Q: The target is the stress-response A/B barrel domain-containing protein from the Terrabacteria group, with this sequence: MIRHIVAWNFREEFSEEENKKYAEEIKRELENLKNLIDGIVSLEVLIKPMFSSDADILLDSVFVSEEAYKAYQTHPEHVRVGTDIVRPRTCNRRCLDFYVNE
The binder is a 65-residue minibinder, and the starting design is: QSALEIARMREEFERTVEEASAEHGEEFEELRPNLEEMAADPRGIADALASARGILEALDNDELV

Here is the predicted structure of the unmutated complex.
């Protein structure tokens, strides 16, 4: 299994009100990919950072295999959400990809 | 989709994939087989082209999701 964690910040040009709206949209659109793409064990988006958090948004996902993870990356629905929803509103991307040991 | 539209999208797909491979090397090459599998079906070429363009843009900006 593959664990795929991505963290972002909001872009500086947006207001707090806009960022709250965008966070809710990002969460909704990314979490809906569980319904559209096979091979996702779990996918959760966290949009309520604690005071100690450097990041504003966290994607925490698990895939059944490397093959499922690569299929997710190339899937048209995932590419649409990344291009139209996530990237226009976020910056400072950090990604952690790990094999999950049993 | 007409045969001419499919042929045009296939040419654009090949150009996009060649550009992504030249610019991003191994990082792109790990995803290339999935894109080519999508493109092998004429009914999938529009999706394959859209995915290839989106991935190239994401790699150009260091923004894979």
């Amino acid at each position: 299994m593959i664990r795929h964690i991505v963290a972002w910040n909001f872009r500086e040009e947006f207001s707090e009100e806009e960022n709250k709206k965008y966070a809710e949209e990002i969460k909704r659109e990314l979490e809906n990919l569980k319904n559209l793409i096979d091979g996702i064990v779990s996918l959760e988006v966290l949009i309520k950072p604690m005071f100690s958090s450097d990041a504003d948004i966290l994607l925490d996902s698990v895939f059944v295999s490397e093959e499922a993870y690569k299929a997710y990356q190339t899937h048209p629905e995932h590419v649409r959400v990344g291009t139209d929803i996530v990237r226009p509103r976020t910056c400072n991307r950090r990604c952690l990809d790990f094999y999950v040991n049993e | 989709q007409s045969a001419l539209e499919i042929a045009r999208m296939r040419e654009e797909f090949e150009r996009t994939v060649e550009e992504a491979s030249a610019e991003h090397g191994e990082e792109f090459e790990e995803l290339r087989p999935n894109l080519e599998e999508m493109a092998a079906d004429p009914r999938g070429i529009a999706d394959a082209l859209a995915s290839a363009r989106g991935i190239l843009e994401a790699l150009d900006n260091d923004e894979l999701v």
Everything said here about structure and binding is a computational prediction; no experimental measurements were used. The starting design is the first incumbent. Round one is S51M, which puts a long, flexible methionine in place of a small serine on the binder's helix 3. In what direction, if any, would it move predicted binding to the target?

A: Downward, and by a large margin in the predictions. In the incumbent, the S51 side chain hydrogen-bonds to the backbone of the target's T74. With M51 the model no longer places the binder with confidence, so no new contacts can be read. Methionine is bulkier and cannot make that hydrogen bond; either could be the trouble. The starting design remains the incumbent.

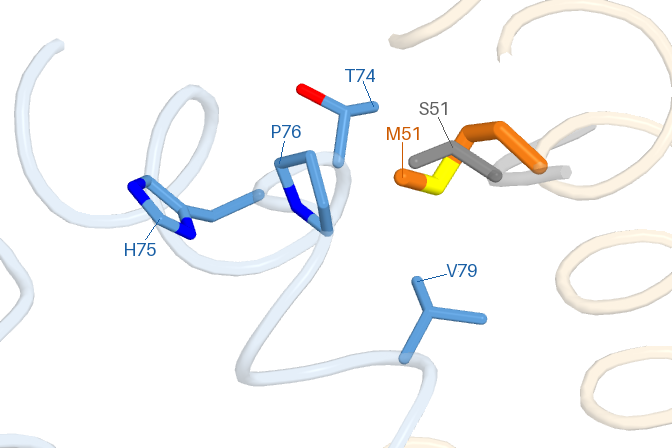
Close-up of S51M, with the old side chain in gray, the new one in orange and the target's T74, H75, P76 and V79 in blue. These views use one predicted model apiece and draw its polar contacts as dashes; the text goes by what most predictions agree on, which may be fewer bonds.

Q: The next round stays at that position with S51W, a large aromatic side chain with one polar group. Would the mutation tighten or loosen the predicted grip on the target?

A: Loosen it, again by a large margin in the predictions. The serine's hydrogen bond to the backbone of target T74 is the contact at stake, and the model offers no trustworthy placement for W51 to replace it. Tryptophan is far larger than serine, so crowding is a reasonable inference. The incumbent is unchanged.

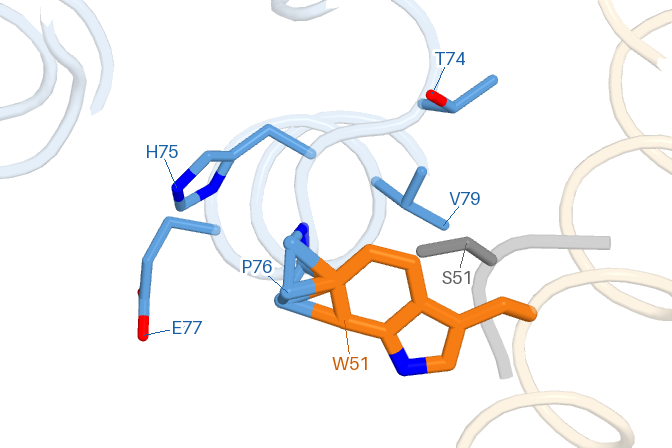
Close-up of S51W beside the target's T74, H75, P76, E77 and V79.

Q: Now a double mutation, L35F+A58V. L35 is on helix 2 and A58 is on helix 3. Does the binder bind the target better with the pair, as predicted?

A: No, much worse in the predictions. L35 packs against the target's T74 in the incumbent, while A58 has no steady contact with the target. With both changed, the modelled complex loses its confident pose. F35 is a bulkier, aromatic replacement at a contact position, which may matter, but V58 arrives with it and the round cannot separate the two. Neither is kept.

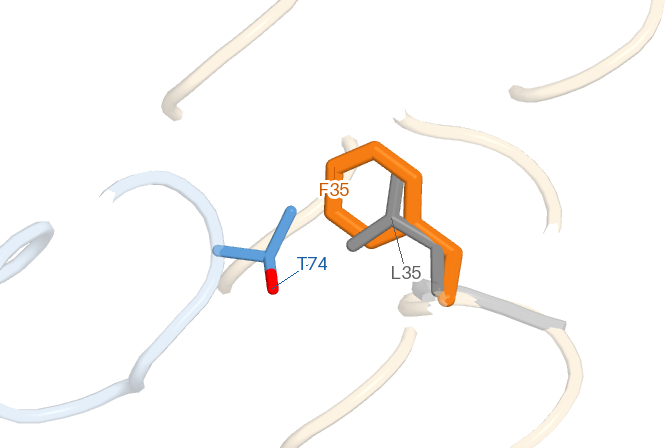
Close-up of L35F, from the L35F+A58V round, beside the target's T74.

Q: Back to position 51 on helix 3, with S51A. This trims the side chain to a single methyl group. Does it give the binder better predicted affinity for the target than the incumbent has?

A: No, about equal affinity is predicted. The hydrogen bond from S51 to the T74 backbone goes, and A51 is left with only slight contact with the target's T74 and V79. Since losing that bond costs little here, it is probably not what sank M51 and W51; their size is the likelier problem. A tie does not displace the incumbent, so S51 stays.

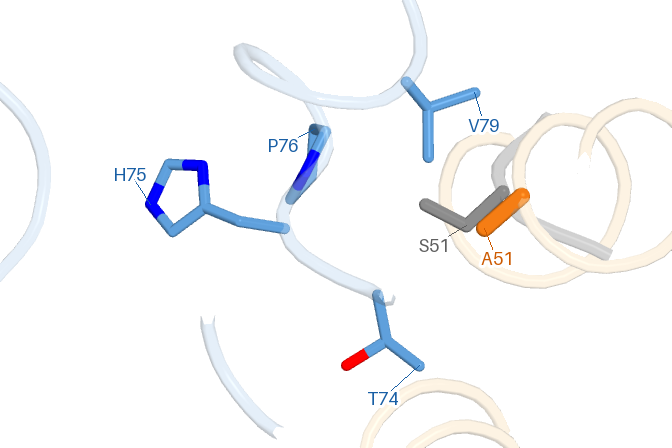
Close-up of S51A beside the target's T74, H75, P76 and V79.

Q: Next comes E30Q+L31N, two neighbors on helix 2. One mutation removes a negative charge, and the other swaps an apolar side chain for a polar one. In what direction, if any, would the pair move predicted binding?

A: Downward, steeply. In the incumbent, E30 forms a salt bridge with the target's K70, and L31 packs against K70, Q73 and T74. The model has no reliable pose for the double mutant. Q30 cannot form a salt bridge and N31 is a poorer apolar packer, so both losses are plausible causes, but the round does not show which counts more. E30 and L31 stay.

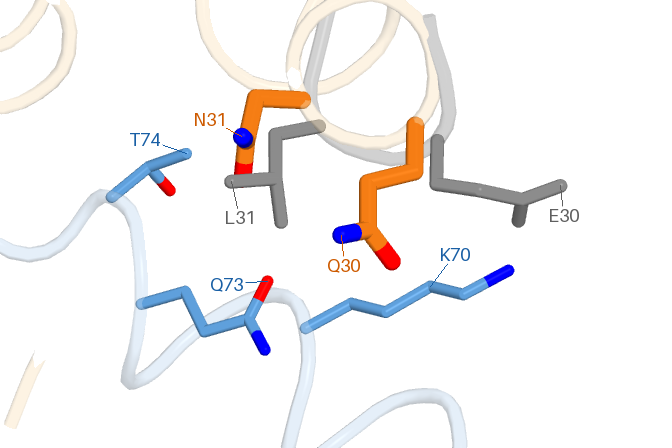
Close-up of E30Q and L31N beside the target's K70, Q73 and T74.

Q: L35A changes helix 2 alone, cutting leucine back to alanine. Would it tighten or loosen the predicted grip on the target?

A: Loosen it, and greatly, according to the predictions. L35 packs on the target's T74, and once it is shortened the binder's placement becomes uncertain. Alanine is still apolar but has much less surface to offer, so the likely lesson is that being apolar is not enough here. L35 is retained.

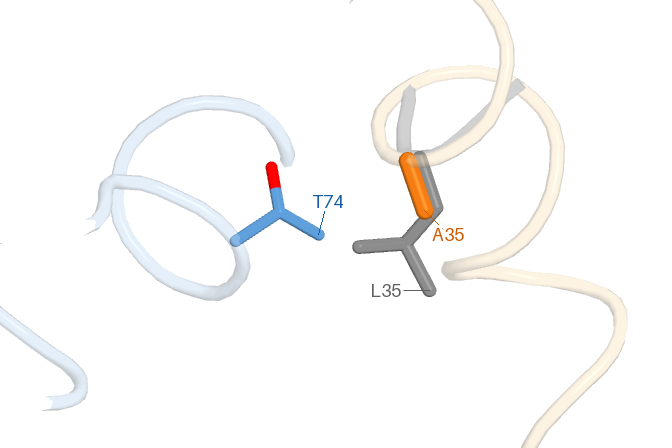
Close-up of L35A beside the target's T74.

Q: Another helix 2 pair is L35R+M38L. The first brings in a long, positively charged side chain; the second exchanges one apolar side chain for another. Does the binder bind the target better with them, as predicted?

A: No, far worse is the prediction. L35 packs on the target's T74 and M38 on its P76, and neither contact can be confirmed in the variant because its pose is unreliable. Arginine's charge is a poor match for an apolar packing role, and the target's K70 is also positive nearby. M38L looks milder chemically, but it is not tested alone, so the blame cannot be assigned. The incumbent holds.

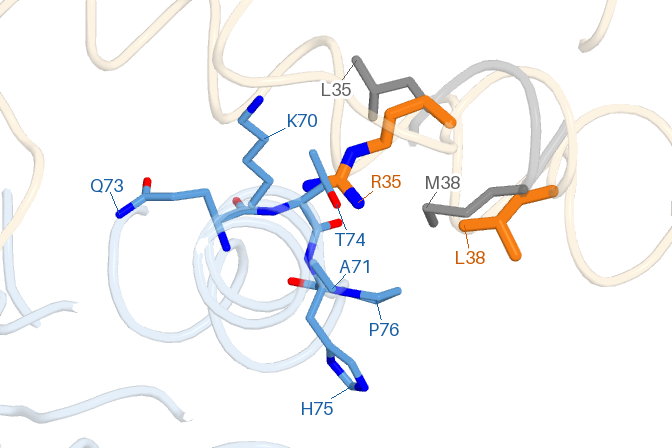
Close-up of L35R and M38L, laid onto the earlier design's pose, beside the target's K70, A71, Q73, T74, H75 and P76.

Q: L35Q offers an uncharged polar side chain, closer to leucine in length. Does this mutation give better predicted affinity than the incumbent has?

A: No, much poorer affinity is predicted. The leucine's packing on the target's T74 is again replaced by a pose the model does not trust. Here no second mutation clouds the result. Glutamine's polar end is probably a bad trade for leucine's apolar surface, even without a charge. L35 stays in place.

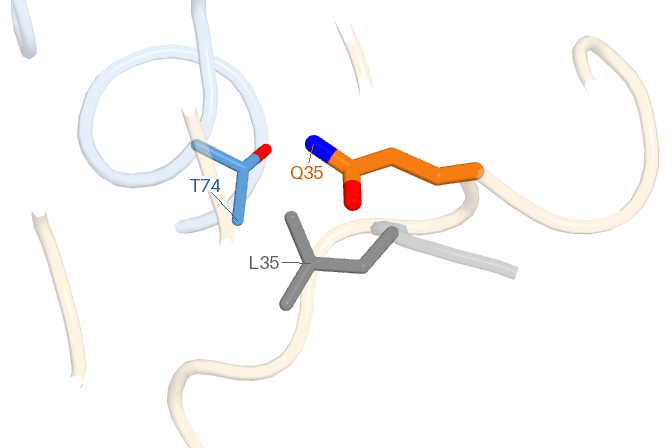
Close-up of L35Q, laid onto the earlier design's pose, beside the target's T74.

Q: S51N returns to helix 3. Asparagine is polar like serine, but larger. In what direction, if any, would it move predicted binding?

A: Downward, by a wide margin in the predictions. Asparagine is capable of hydrogen bonding, yet the model gives no dependable pose in which N51 takes over serine's bond to the T74 backbone. Together with the tolerated alanine and the failed methionine and tryptophan, this suggests that small size matters more than polarity at this position. S51 remains.

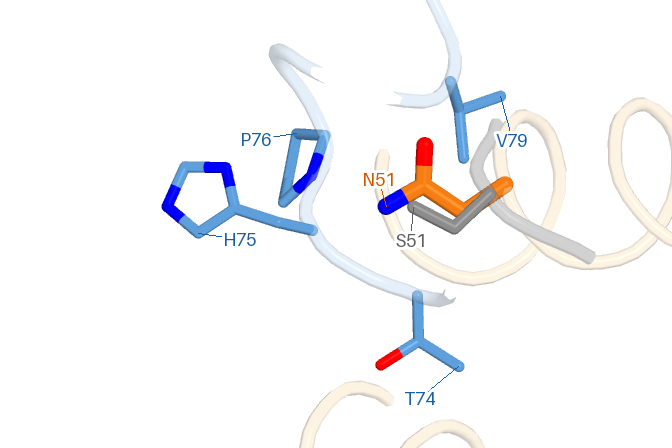
Close-up of S51N beside the target's T74, H75, P76 and V79.

Q: E63Q is in the binder's C-terminal loop. It keeps nearly the same shape and removes the negative charge. Would it tighten or loosen the predicted grip on the target?

A: Loosen it, plainly though not drastically, in the predictions. E63 forms a salt bridge with the target's R11 and packs on its R87. Q63 keeps the packing on R87 but loses the salt bridge. The missing charge is the likely reason, since an acid suits a site with arginines around it. E63 is kept.

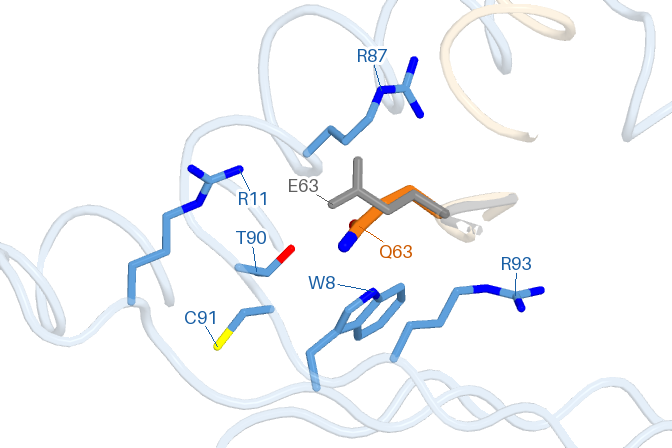
Close-up of E63Q beside the target's W8, R11, R87, T90, C91 and R93.

Q: I55H, on helix 3, replaces a branched apolar side chain with a polar aromatic ring. Does the binder bind the target better with it, as predicted?

A: No, much worse in the predictions. I55 packs on the target's T74, and with H55 the model cannot settle on a pose. Histidine is more polar than isoleucine, so a weaker apolar contact is the natural inference. I55 stays, and the starting design is still the incumbent.

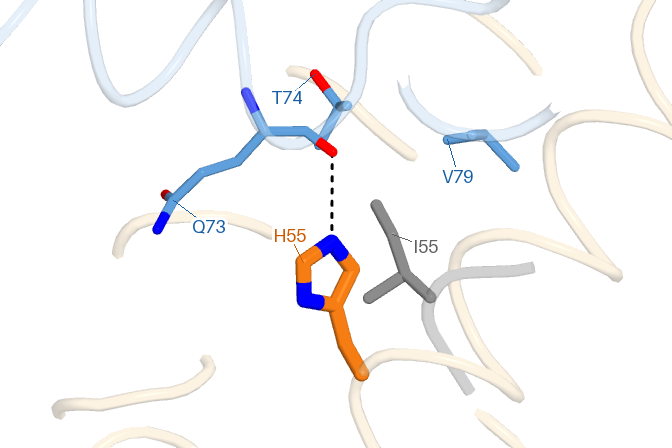
Close-up of I55H beside the target's Q73, T74 and V79.

Q: D62N, in the C-terminal loop, trades an acid for its uncharged amide. Does this mutation give better predicted affinity than the incumbent has?

A: Yes, better affinity is predicted. D62 makes only marginal contact with the target's R93, whereas N62 forms a hydrogen bond to it. That new bond is the likely gain. It is a useful caution, too: an acid near an arginine is not automatically the best choice. D62N is carried forward, and the design containing it becomes the incumbent.

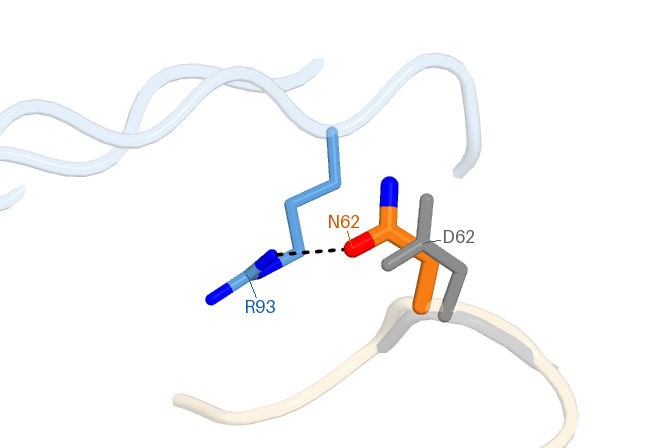
Close-up of D62N beside the target's R93.

Q: On top of D62N comes A50V, a modest apolar enlargement on helix 3. In what direction, if any, would it move predicted binding?

A: Upward, in the predictions. The contacts hardly account for it: A50 touches the target's V79 only slightly, and so does V50. Valine has more apolar surface, which may help, but no clear new contact shows it. A50V is carried forward, so the incumbent now has both V50 and N62.

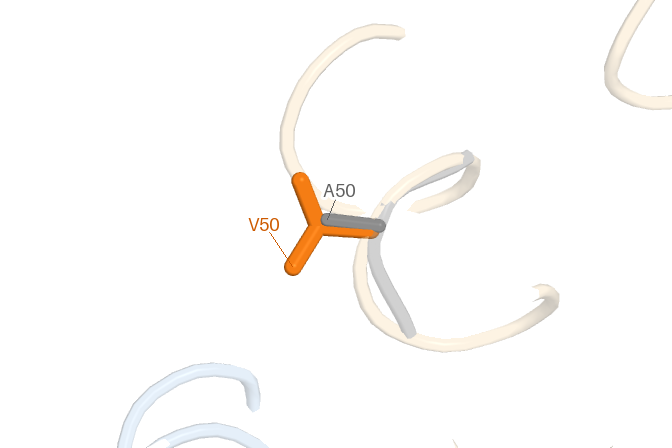
Close-up of A50V, with no target residue close enough to be drawn.

Q: D41N affects the loop between helices 2 and 3, removing another negative charge. Would it tighten or loosen the predicted grip on the target?

A: Loosen it, by a large margin in the predictions. Neither D41 nor N41 has a steady contact with the target, and the one change seen elsewhere is a gain, with the binder's V65 now packing on the target's H78. The contacts therefore do not explain the drop. D41 stays.

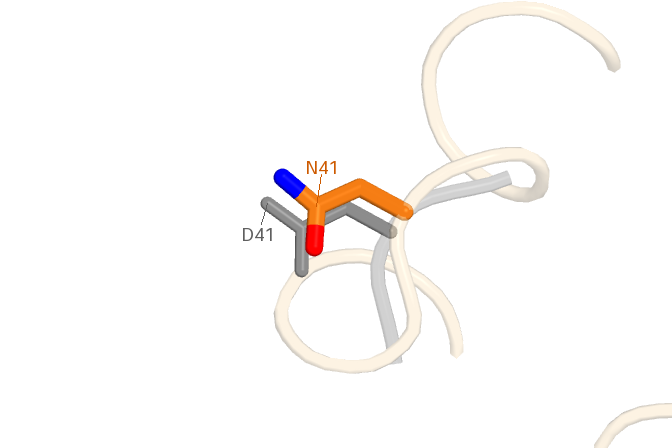
Close-up of D41N, with no target residue close enough to be drawn.

Q: L35Y puts a large aromatic side chain with a hydroxyl group on helix 2. Does the binder bind the target better with it, as predicted?

A: No, far worse is predicted. Leucine's packing on the target's T74 gives way to an unreliable pose. Tyrosine is bulkier and more polar, and either feature could be the reason. Unlike L35F, this aromatic swap is tested by itself. L35 is kept.

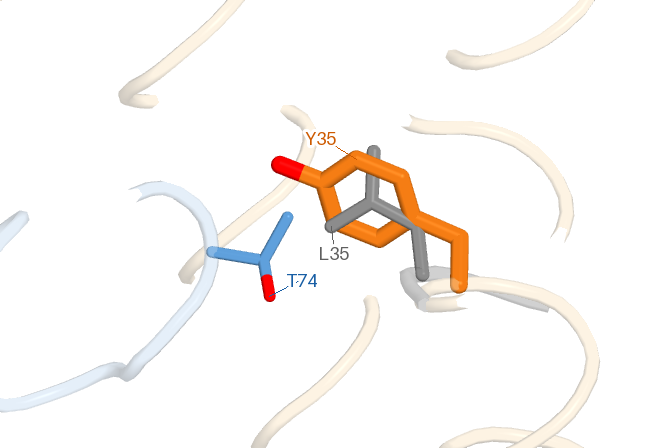
Close-up of L35Y beside the target's T74.

Q: T16V is on helix 1, exchanging a polar side chain for an apolar one of similar size. Does it give better predicted affinity than the incumbent has?

A: No, about equal affinity is predicted. Neither T16 nor V16 makes a steady contact with the target, so a small effect on binding is unsurprising. T16 stays, as the mutation brings no advantage.

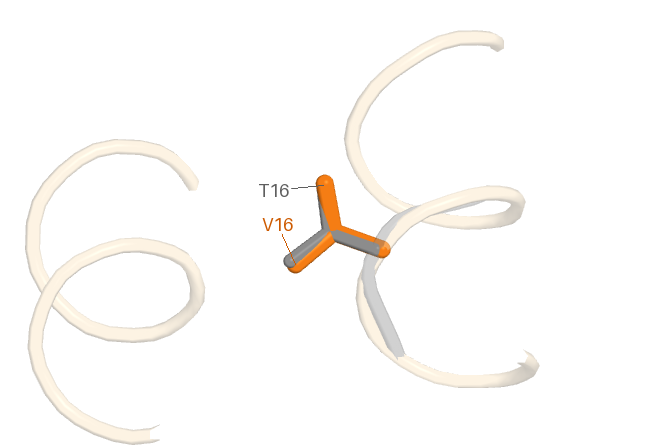
Close-up of T16V, with no target residue close enough to be drawn.

Q: V50Y+D60S changes two helix 3 positions. Position 50 goes from valine to a large aromatic side chain, and position 60 loses its charge. In what direction, if any, would the pair move predicted binding?

A: Upward, in the predictions. V50 only grazes the target's V79, while Y50 packs on P76, V79 and R80. Position 60 has no steady target contact before or after. The visible gain is thus all at Y50, whose broad aromatic ring offers more packing surface, but the mutations came together and S60's share is unknown. Both are carried forward.

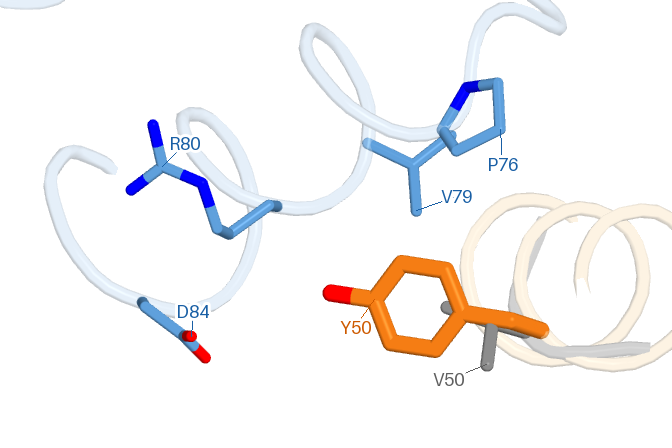
Close-up of V50Y, from the V50Y+D60S round, beside the target's P76, V79, R80 and D84.

Q: Which design is the overall best, then?

A: The last incumbent, which carries A50Y, D60S and N62 in place of D62. It is predicted to bind far better than the starting design, with a confident modelled interface. Its sequence is: QSALEIARMREEFERTVEEASAEHGEEFEELRPNLEEMAADPRGIADALYSARGILEALSNNELV

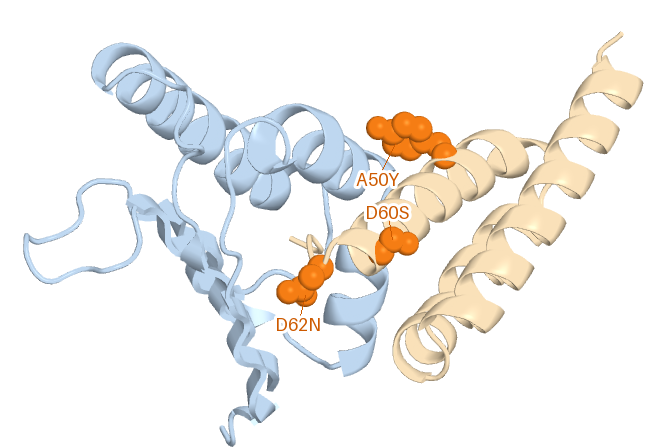
The whole final complex, with the target in pale blue, the binder in pale orange and the side chains that differ from the start as orange spheres.

Q: What does this target want from a binder?

A: On helix 2, the predictions favor apolar packing along the target's K70, Q73, T74 and P76, supplied by L31, L35 and M38. Position 35 is the strictest: alanine, glutamine and tyrosine each fail there alone, and phenylalanine and arginine fail in pairs. Keep leucine. An acid at position 30 suits K70, though E30 and L31 were only tested together.

On helix 3, keep position 51 small: serine and alanine are about equal, while asparagine, methionine and tryptophan are all predicted to be much worse. Isoleucine at 55 is favored over histidine. Position 50 rewards larger side chains, first valine and then tyrosine, with the reservation that tyrosine came with D60S.

In the C-terminal loop, the predictions favor asparagine at 62 for R93 and an acid at 63 for the arginines, R11 in the starting design and R87 in the final one. V65 also packs on W8, G82 and V86, but was never varied.

What to avoid is bulk at 51, any of the tested replacements at 35, and loss of the charge at 63. Leave D41 alone as well, even though its contacts do not show why.